The target is a DUF1033 family protein from Streptococcus.

Target sequence: MYQVINLCGDFEPWWFLDDWKEDITELQEFSTFEEAEQHFLKQWQDLQKGFPYFESRSDYLAAFWDNKELRWCEECTEDLQQYHSILLLKDYQLISEDRYNDKLSISNAEPRQPSSCRLSL

Starting nanobody, numbered sequentially rather than by an antibody scheme: EVQLVESGGGLVQPGGSLRLSCAASGFTSGSFHLIGWVRRAPGKGEELVARLRVGGGKTSYADSVKGRFTISADISKNTAYLQMNSLRVEDTAVYYCAKARRGGGYGFSGLYYWGQGTLVTVSS

In silico complex, binder last:
Amino acid sequence: MYQVINLCGDFEPWWFLDDWKEDITELQEFSTFEEAEQHFLKQWQDLQKGFPYFESRSDYLAAFWDNKELRWCEECTEDLQQYHSILLLKDYQLISEDRYNDKLSISNAEPRQPSSCRLSL
Amino acid sequence: EVQLVESGGGLVQPGGSLRLSCAASGFTSGSFHLIGWVRRAPGKGEELVARLRVGGGKTSYADSVKGRFTISADISKNTAYLQMNSLRVEDTAVYYCAKARRGGGYGFSGLYYWGQGTLVTVSS
Repeated sequence: MYQVINLCGDFEPWWFLDDWKEDITELQEFSTFEEAEQHFLKQWQDLQKGFPYFESRSDYLAAFWDNKELRWCEECTEDLQQYHSILLLKDYQLISEDRYNDKLSISNAEPRQPSSCRLSL
Repeated sequence: EVQLVESGGGLVQPGGSLRLSCAASGFTSGSFHLIGWVRRAPGKGEELVARLRVGGGKTSYADSVKGRFTISADISKNTAYLQMNSLRVEDTAVYYCAKARRGGGYGFSGLYYWGQGTLVTVSS
């Protein structure tokens, strides 16, 4: 089964911590990739129109946000950026690399603080 | 200015343990909410292995480290920790302490502040 999932939460969709499903706002399942992709692309286009910022990846993971949409975190005593995300998964896992779509690899996000010390081994 | 400084990396045998520290400065007390540890292994992207939401005490882990790694913080010292037990060769990576930006910046990702990283090598 393929899942097209919408999230809303404090993090982008690609981290997949053990509690990531707590952020699910919508879930729809499809028996074929083509049906899931058609649904994913429609929602992706709608999200792009609805939010000023986004980061989208070829593996069908994308985050959309408005820098003014914040959640007050009482325990943190600060506002947290909210991310609206869409995922296309196969049996709740990343889809196969041979299905990646490079046309989805686009972003208008500003880069985070760079550091040469963070280069890989 | 916000600064995060990691320490505690090194060479360890499989099955061994290390404790990483992340000293933070330029924050007010209690600003460790949404602190996490991200690792970058050779030939791989970034993996968030642990997250701590301070105040509420909620911790979250990647499945690859759950049960072996523990994130914690000492707010009085502005320091976060990653206790790494039962280390495997696959845990070899540069480990970064990272924190979300308060109040969201224009166009920034959720983990904006990063330290320089500390190298962990797990090898027999």

All structures and outcomes here are computed predictions, not measurements, and real binding may differ.

The first round tries S109K, in the binder's CDR3 loop, and from what the model says, it likely diminishes binding a great deal. Ser109 only grazes the target's Glu12 and Tyr83, yet with lysine there the model cannot place the binder with any confidence. A long, charged side chain may simply not fit. The starting design remains the parent, the best design so far and the one each new edit is made on.

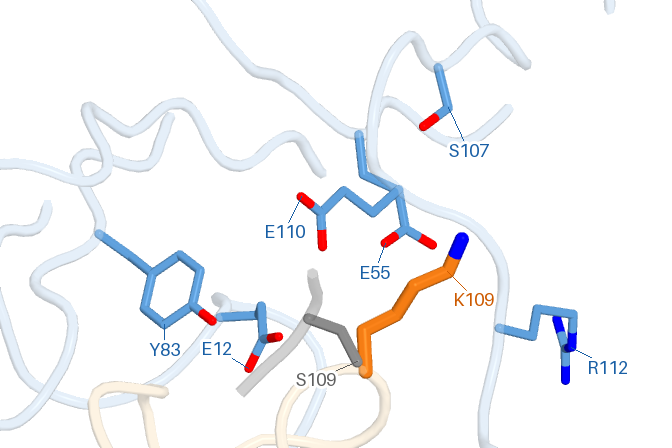
S109K near the target's Glu12, Glu55 and Tyr83, with the old side chain in gray, the new one in orange and target residues in blue. Only one of the repeated predictions is pictured each time, with dashes for its possible hydrogen bonds; the text goes by what most predictions agree on, which may be fewer bonds.

Relative to the parent, G103S in CDR3 is predicted to disfavor complex formation. Gly103 makes a backbone-to-backbone hydrogen bond with the target's Asp79. Serine gives that up and rests against the target's Leu70, while the binder's Leu34 loses touch with the target's Leu80. Glycine can adopt backbone shapes that other residues find difficult, and the pairing with Asp79 may need one of them.

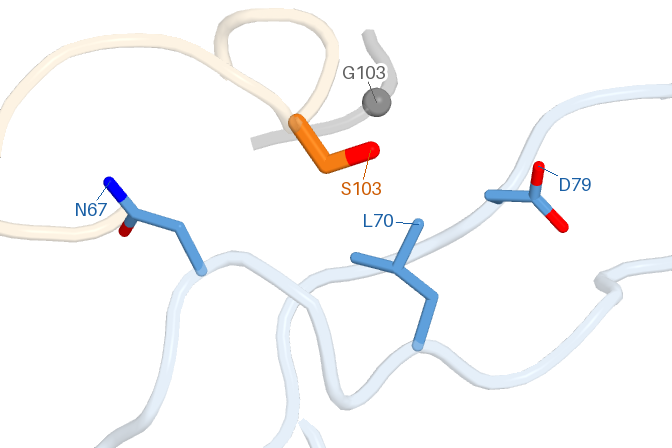
G103S beside the target's Asn67, Leu70 and Asp79.

When H33N is introduced into the parent's CDR1, predicted binding is left essentially unchanged. His33 lies against the target's Cys76 and Glu78 and hydrogen-bonds to the glutamate. Asparagine, also a hydrogen-bond donor, does the same, so the histidine ring seems dispensable. With nothing gained, the parent keeps His33.

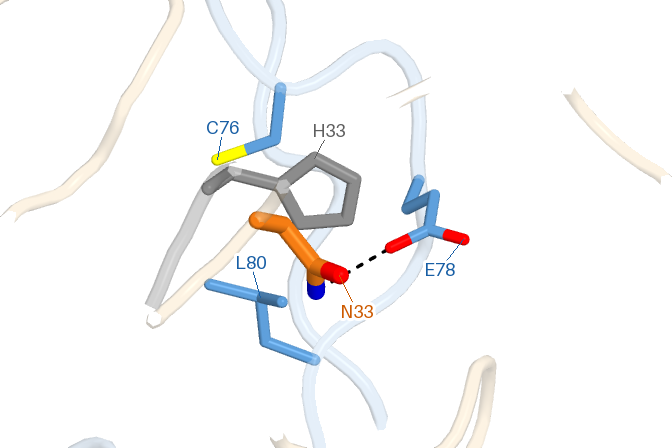
H33N with the target's Cys76, Glu78 and Leu80.

Next is Y112W in CDR3, and the model's verdict is a probable impairment, a large one. The binder's Tyr112 sits against the target's Arg112 and Gln113, whereas the tryptophan version yields no reliable complex. Being aromatic is evidently not enough, and the larger ring system may be a poor fit for this surface.

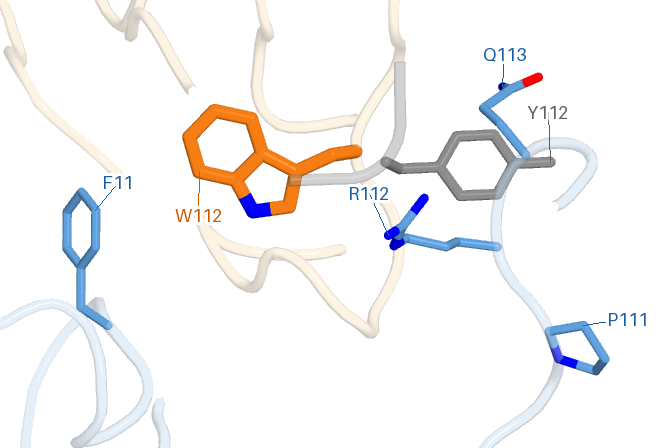
Y112W alongside the target's Pro111, Arg112 and Gln113.

G105K, also in CDR3, is expected to leave the nanobody a much weaker binder. Gly105 has only a glancing contact with the target's Asn67, and with lysine the binding geometry becomes uncertain. So faint a contact does not explain the loss, though the loop may need glycine's flexibility here.

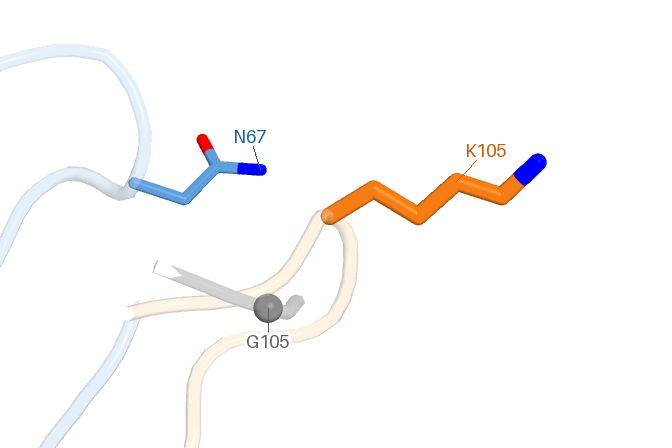
G105K next to the target's Asn67.

The binder is then changed by L34I in CDR1, and what follows is a severe impairment of predicted binding. Leu34 nestles against two hydrophobic target residues, Phe11 and Leu80. With isoleucine, the model finds no convincing arrangement. The two side chains are alike in size and greasiness, but isoleucine branches closer to the backbone, which suggests that shape matters here.

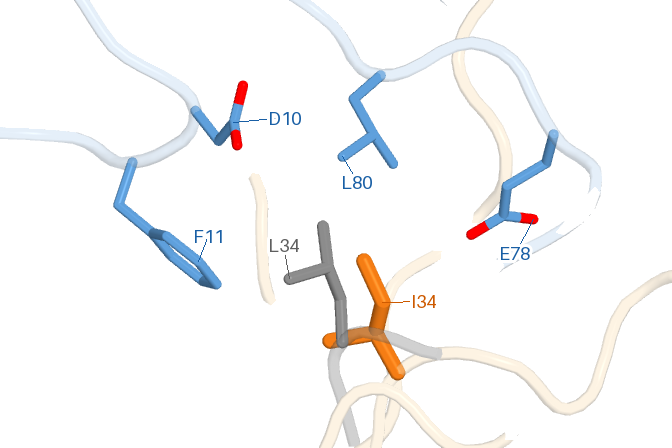
L34I among the target's Asp10, Phe11, Glu78 and Leu80.

According to the model, V54T in CDR2 likely enhances binding. Val54 only brushes the target's Glu75 and Cys76, while threonine settles against Glu75. Elsewhere, the binder's Leu111 loses contact with the target's Phe11. Threonine keeps valine's shape but trades a methyl for a hydroxyl, which plausibly suits a charged neighbor better, although no new hydrogen bond appears. V54T is carried forward into the new parent.

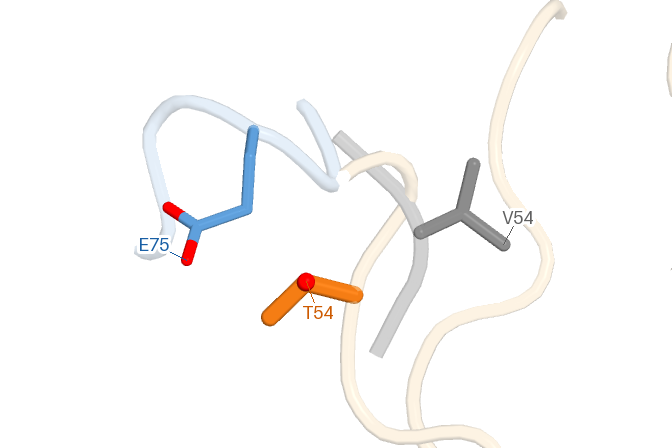
V54T beside the target's Glu75.

Compared with this parent, G103E in CDR3 is predicted to strongly disfavor the complex. Like serine, glutamate exchanges the backbone bond to the target's Asp79 for contact with its Leu70. The binder's Leu48 and Tyr106 pick up contacts with the target's Phe11 and Tyr53, respectively, but binder Lys58 loses its salt bridge to target Glu22. The lost backbone pairing is the common thread, and a negative charge near Asp79 may add to the cost.

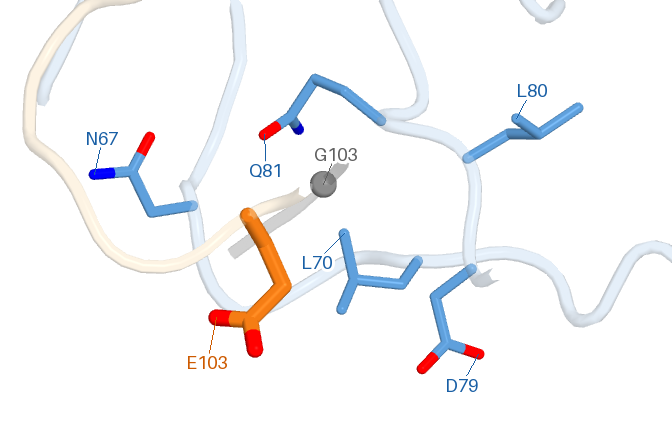
G103E with the target's Leu70, Asp79 and Gln81.

When S109G goes into the parent's CDR3, modelled binding is weakened. Ser109 is in light contact with the target's Glu12, Glu55, Tyr83 and Glu110. Glycine actually gains a backbone hydrogen bond to Tyr83, so the contacts do not account for the result. Perhaps it loosens an already glycine-rich loop. Taken with the lysine round, this suggests a position that suits a small side chain better than a long one or none.

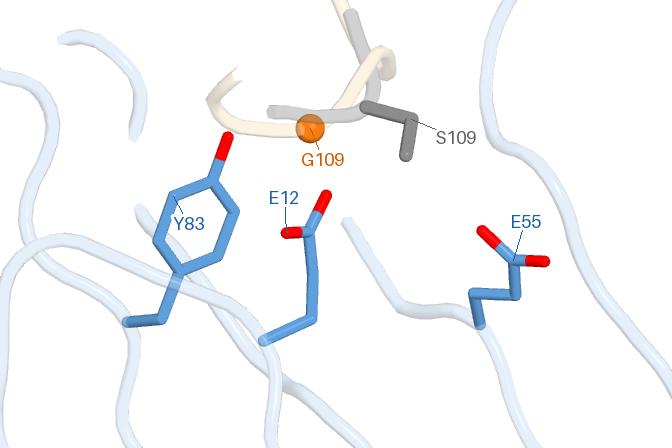
S109G near the target's Glu12, Glu55 and Tyr83.

For L111Q in CDR3, the prediction is a probable and large impairment. Leu111 leans on the target's Trp15, whereas glutamine finds no stable partner and the binder shifts position. The binder's Glu46 loses its salt bridge to the target's Arg112, and the backbones of binder Gly107 and Phe108 lose their bonds to target Glu110 and Tyr83. New contacts, from binder His33 to target Cys76 and from binder Tyr106 to target Phe11, do not compensate. Leucine probably acts as a hydrophobic anchor that a polar amide cannot replace.

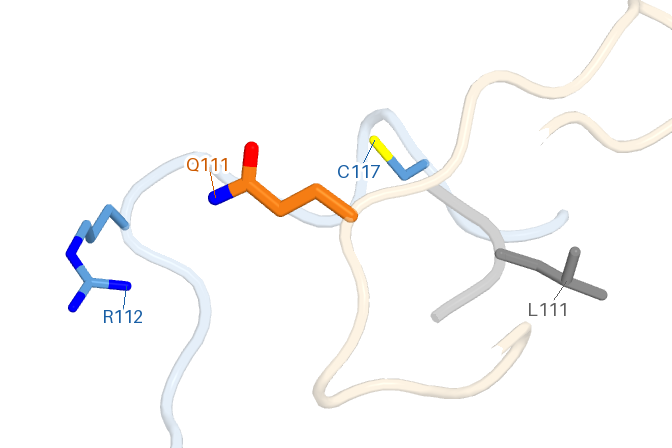
L111Q, with the old binder laid onto the new pose and the target's Arg112 and Cys117 drawn.

Y112D in CDR3 leaves the nanobody a far weaker binder in the model. In this parent, Tyr112 lies along the target's Arg112 and Gln113 and also pairs with the backbone of Gln113. An aspartate might look like a natural partner for the arginine, but no dependable complex emerges. With both tryptophan and aspartate faring badly, the site appears to prefer a ring of about tyrosine's size.

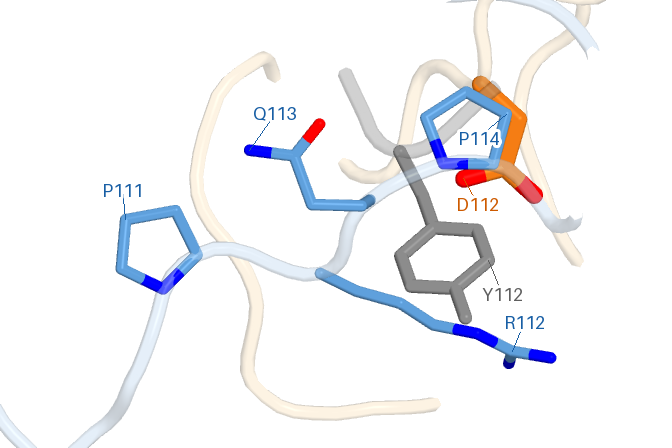
Y112D alongside the target's Pro111, Arg112, Gln113 and Pro114.

The next round changes CDR3 by Y113Q, and a steep drop in predicted binding follows. The binder's Tyr113 rests against the target's Gln113, and with glutamine in its place the model is unsure how the proteins meet. The broad ring may supply contact surface, support the base of the loop, or both.

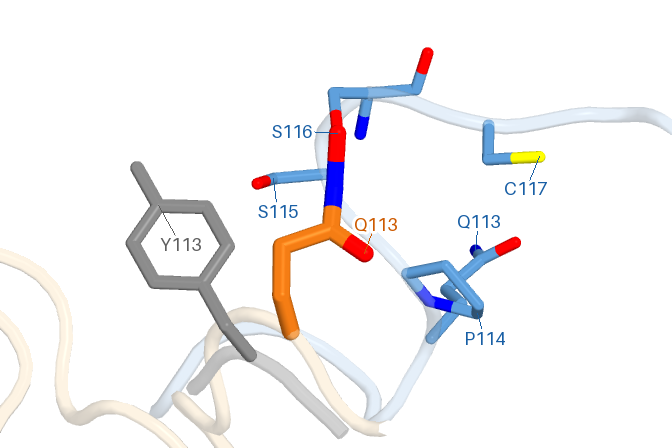
Y113Q near the target's stretch from Gln113 to Cys117.

From what the model says, H33S in CDR1 likely has no effect on binding. In the current parent, His33 touches the target's Cys76 and Leu80. Serine keeps Cys76 and engages Glu78 with a hydrogen bond. Meanwhile, binder Ser109 gains a hydrogen bond to target Glu55, and binder Phe108 loses its backbone bond to target Tyr83. Position 33 again seems tolerant of a smaller polar residue, and the parent stays as it is.

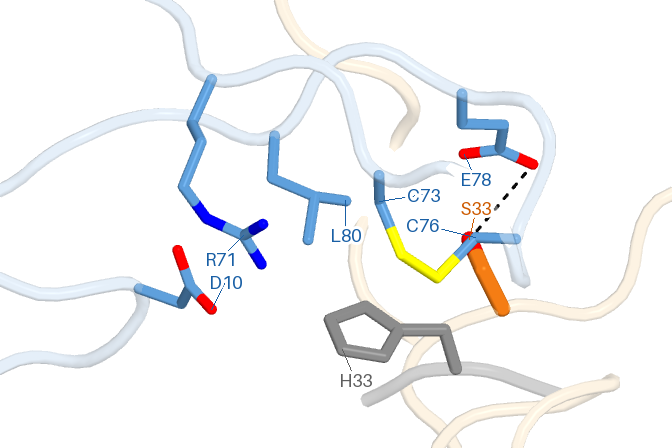
H33S with the target's Cys76, Glu78 and Leu80.

Relative to the parent, R53Y in CDR2 is predicted to favor complex formation. Arg53 forms a salt bridge with the target's Asp10, but it also brings its positive charge close to the target's Arg71. Tyrosine keeps hold of Asp10 through a hydrogen bond and carries no charge, so the gain may come from relieving that repulsion. The hydrophobic contacts rearrange too: the binder's Leu48 and Leu111 now meet the target's Phe11, and Leu111 leaves the target's Trp15. R53Y joins V54T in the parent.

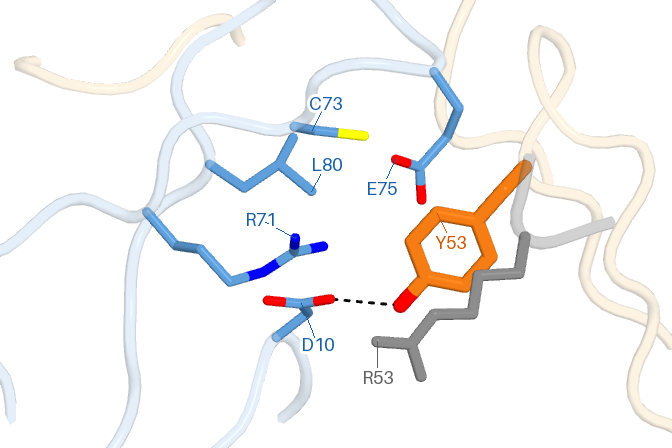
R53Y among the target's Asp10, Arg71, Cys73 and Glu75.

When G107I is introduced into CDR3, computed binding is weakened. Gly107 pairs backbone to backbone with the target's Glu110, while isoleucine loses that bond and only skims Glu110 and the target's Tyr83. Binder Gly105 also loses a backbone bond to target Asn67, and binder Tyr113 parts from target Gln113. A bulky, branched residue probably bends the loop away from its preferred path.

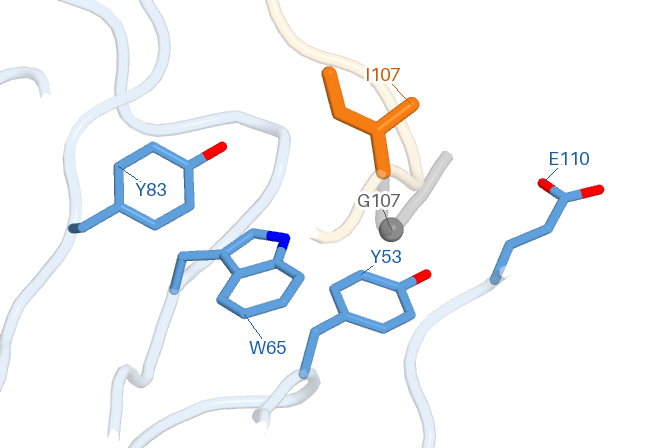
G107I near the target's Tyr53, Trp65, Tyr83 and Glu110.

G56S in CDR2 comes out of the model as a probable wash. Gly56 hardly reaches the target's Glu75, and serine makes fuller contact with it. The binder's Gly104 also gains a backbone hydrogen bond to the target's Gln81. These additions bring no clear benefit, so the edit is not kept.

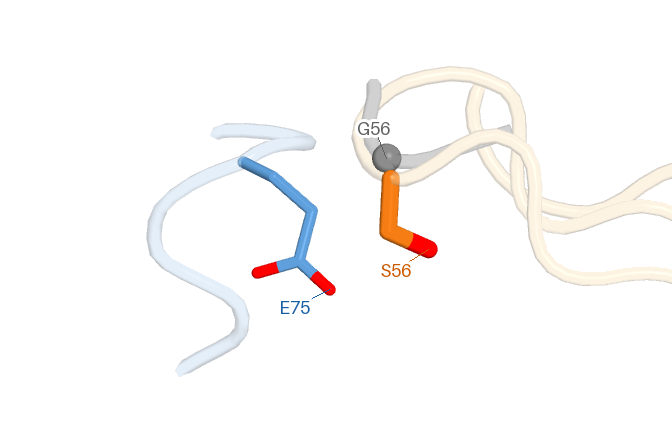
G56S beside the target's Glu75.

G110A in CDR3 is expected to leave the nanobody a stronger binder. The backbone of Gly110 hydrogen-bonds to the target's Glu12 and Tyr83. Alanine preserves those bonds and tucks its methyl group against the target's Phe11 and Tyr83, probably filling a small space by the aromatic rings. Unlike the edits at binder positions 103 and 107, this one adds a side chain without sacrificing a backbone bond. The parent takes on G110A.

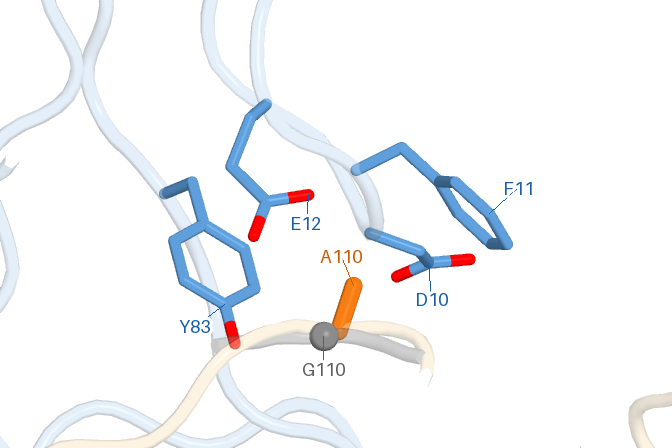
G110A with the target's Phe11, Glu12 and Tyr83.

The binder is then changed by G56T in CDR2, with no net effect on predicted binding. Where glycine only grazes the target's Glu75, threonine presses against it and makes a backbone-to-backbone hydrogen bond. The binder's Ser109 also gains contact with the target's Pro111, including a hydrogen bond to its backbone. As with serine at position 56, added contacts do not translate into a better design, and Gly56 stays.

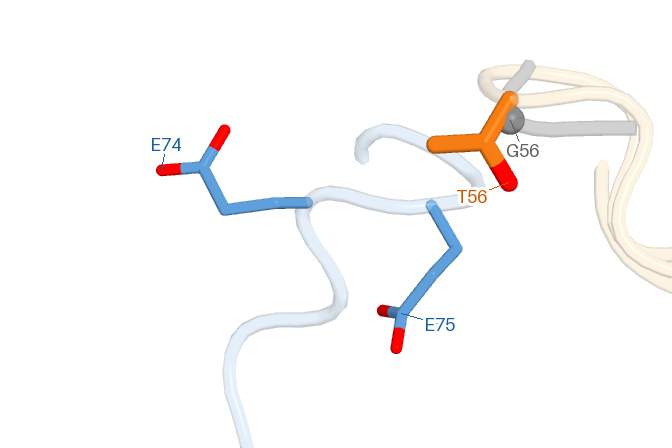
G56T next to the target's Glu74 and Glu75.

The best design overall is V54T/R53Y/G110A. It is predicted to be a far better binder than the starting nanobody, and its interface is modelled with confidence.

Final sequence: EVQLVESGGGLVQPGGSLRLSCAASGFTSGSFHLIGWVRRAPGKGEELVARLYTGGGKTSYADSVKGRFTISADISKNTAYLQMNSLRVEDTAVYYCAKARRGGGYGFSALYYWGQGTLVTVSS

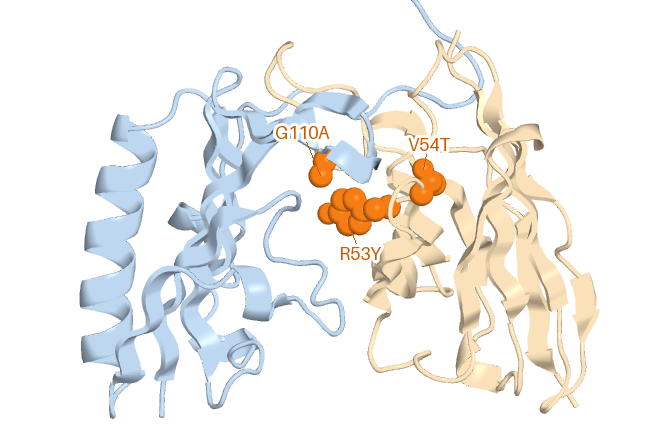
The whole final complex, with the target in pale blue, the binder in pale orange and the side chains of V54T/R53Y/G110A as orange spheres.

The predictions favor a binder that covers the target's hydrophobic residues with well-fitted side chains. In the final design, the binder's Leu34, Leu48, Ala110 and Leu111 gather around the target's Phe11, and Leu48 also reaches the target's Trp15 and Leu17. Leucine is preferred to isoleucine at position 34 and to glutamine at 111, and position 110 benefits from a methyl group. Tyrosines at binder positions 112 and 113, lying against the target's Arg112 and Gln113, do far better than any replacement tried.

Around these contacts, salt bridges link the binder's Glu46, Arg51, Lys58 and Lys66 to the target's Arg112, Asp19, Glu22 and Asp18, respectively, although no round edits them. At binder position 53, near both Asp10 and Arg71 of the target, the model favors a neutral, hydrogen-bonding tyrosine over arginine. At position 54, by the target's Glu75, it favors polar threonine over valine.

In CDR3, the predictions favor keeping glycine at positions 103, 105 and 107, where the backbone itself bonds to the target's Asp79, Asn67 and Glu110, and keeping the small serine at 109. Binder positions 33 and 56 accept small polar residues but gain nothing from them. The changes to avoid are adding bulk or charge to the glycine-rich loop at those sensitive sites, making a hydrophobic anchor polar, and trading a backbone hydrogen bond for a side-chain contact.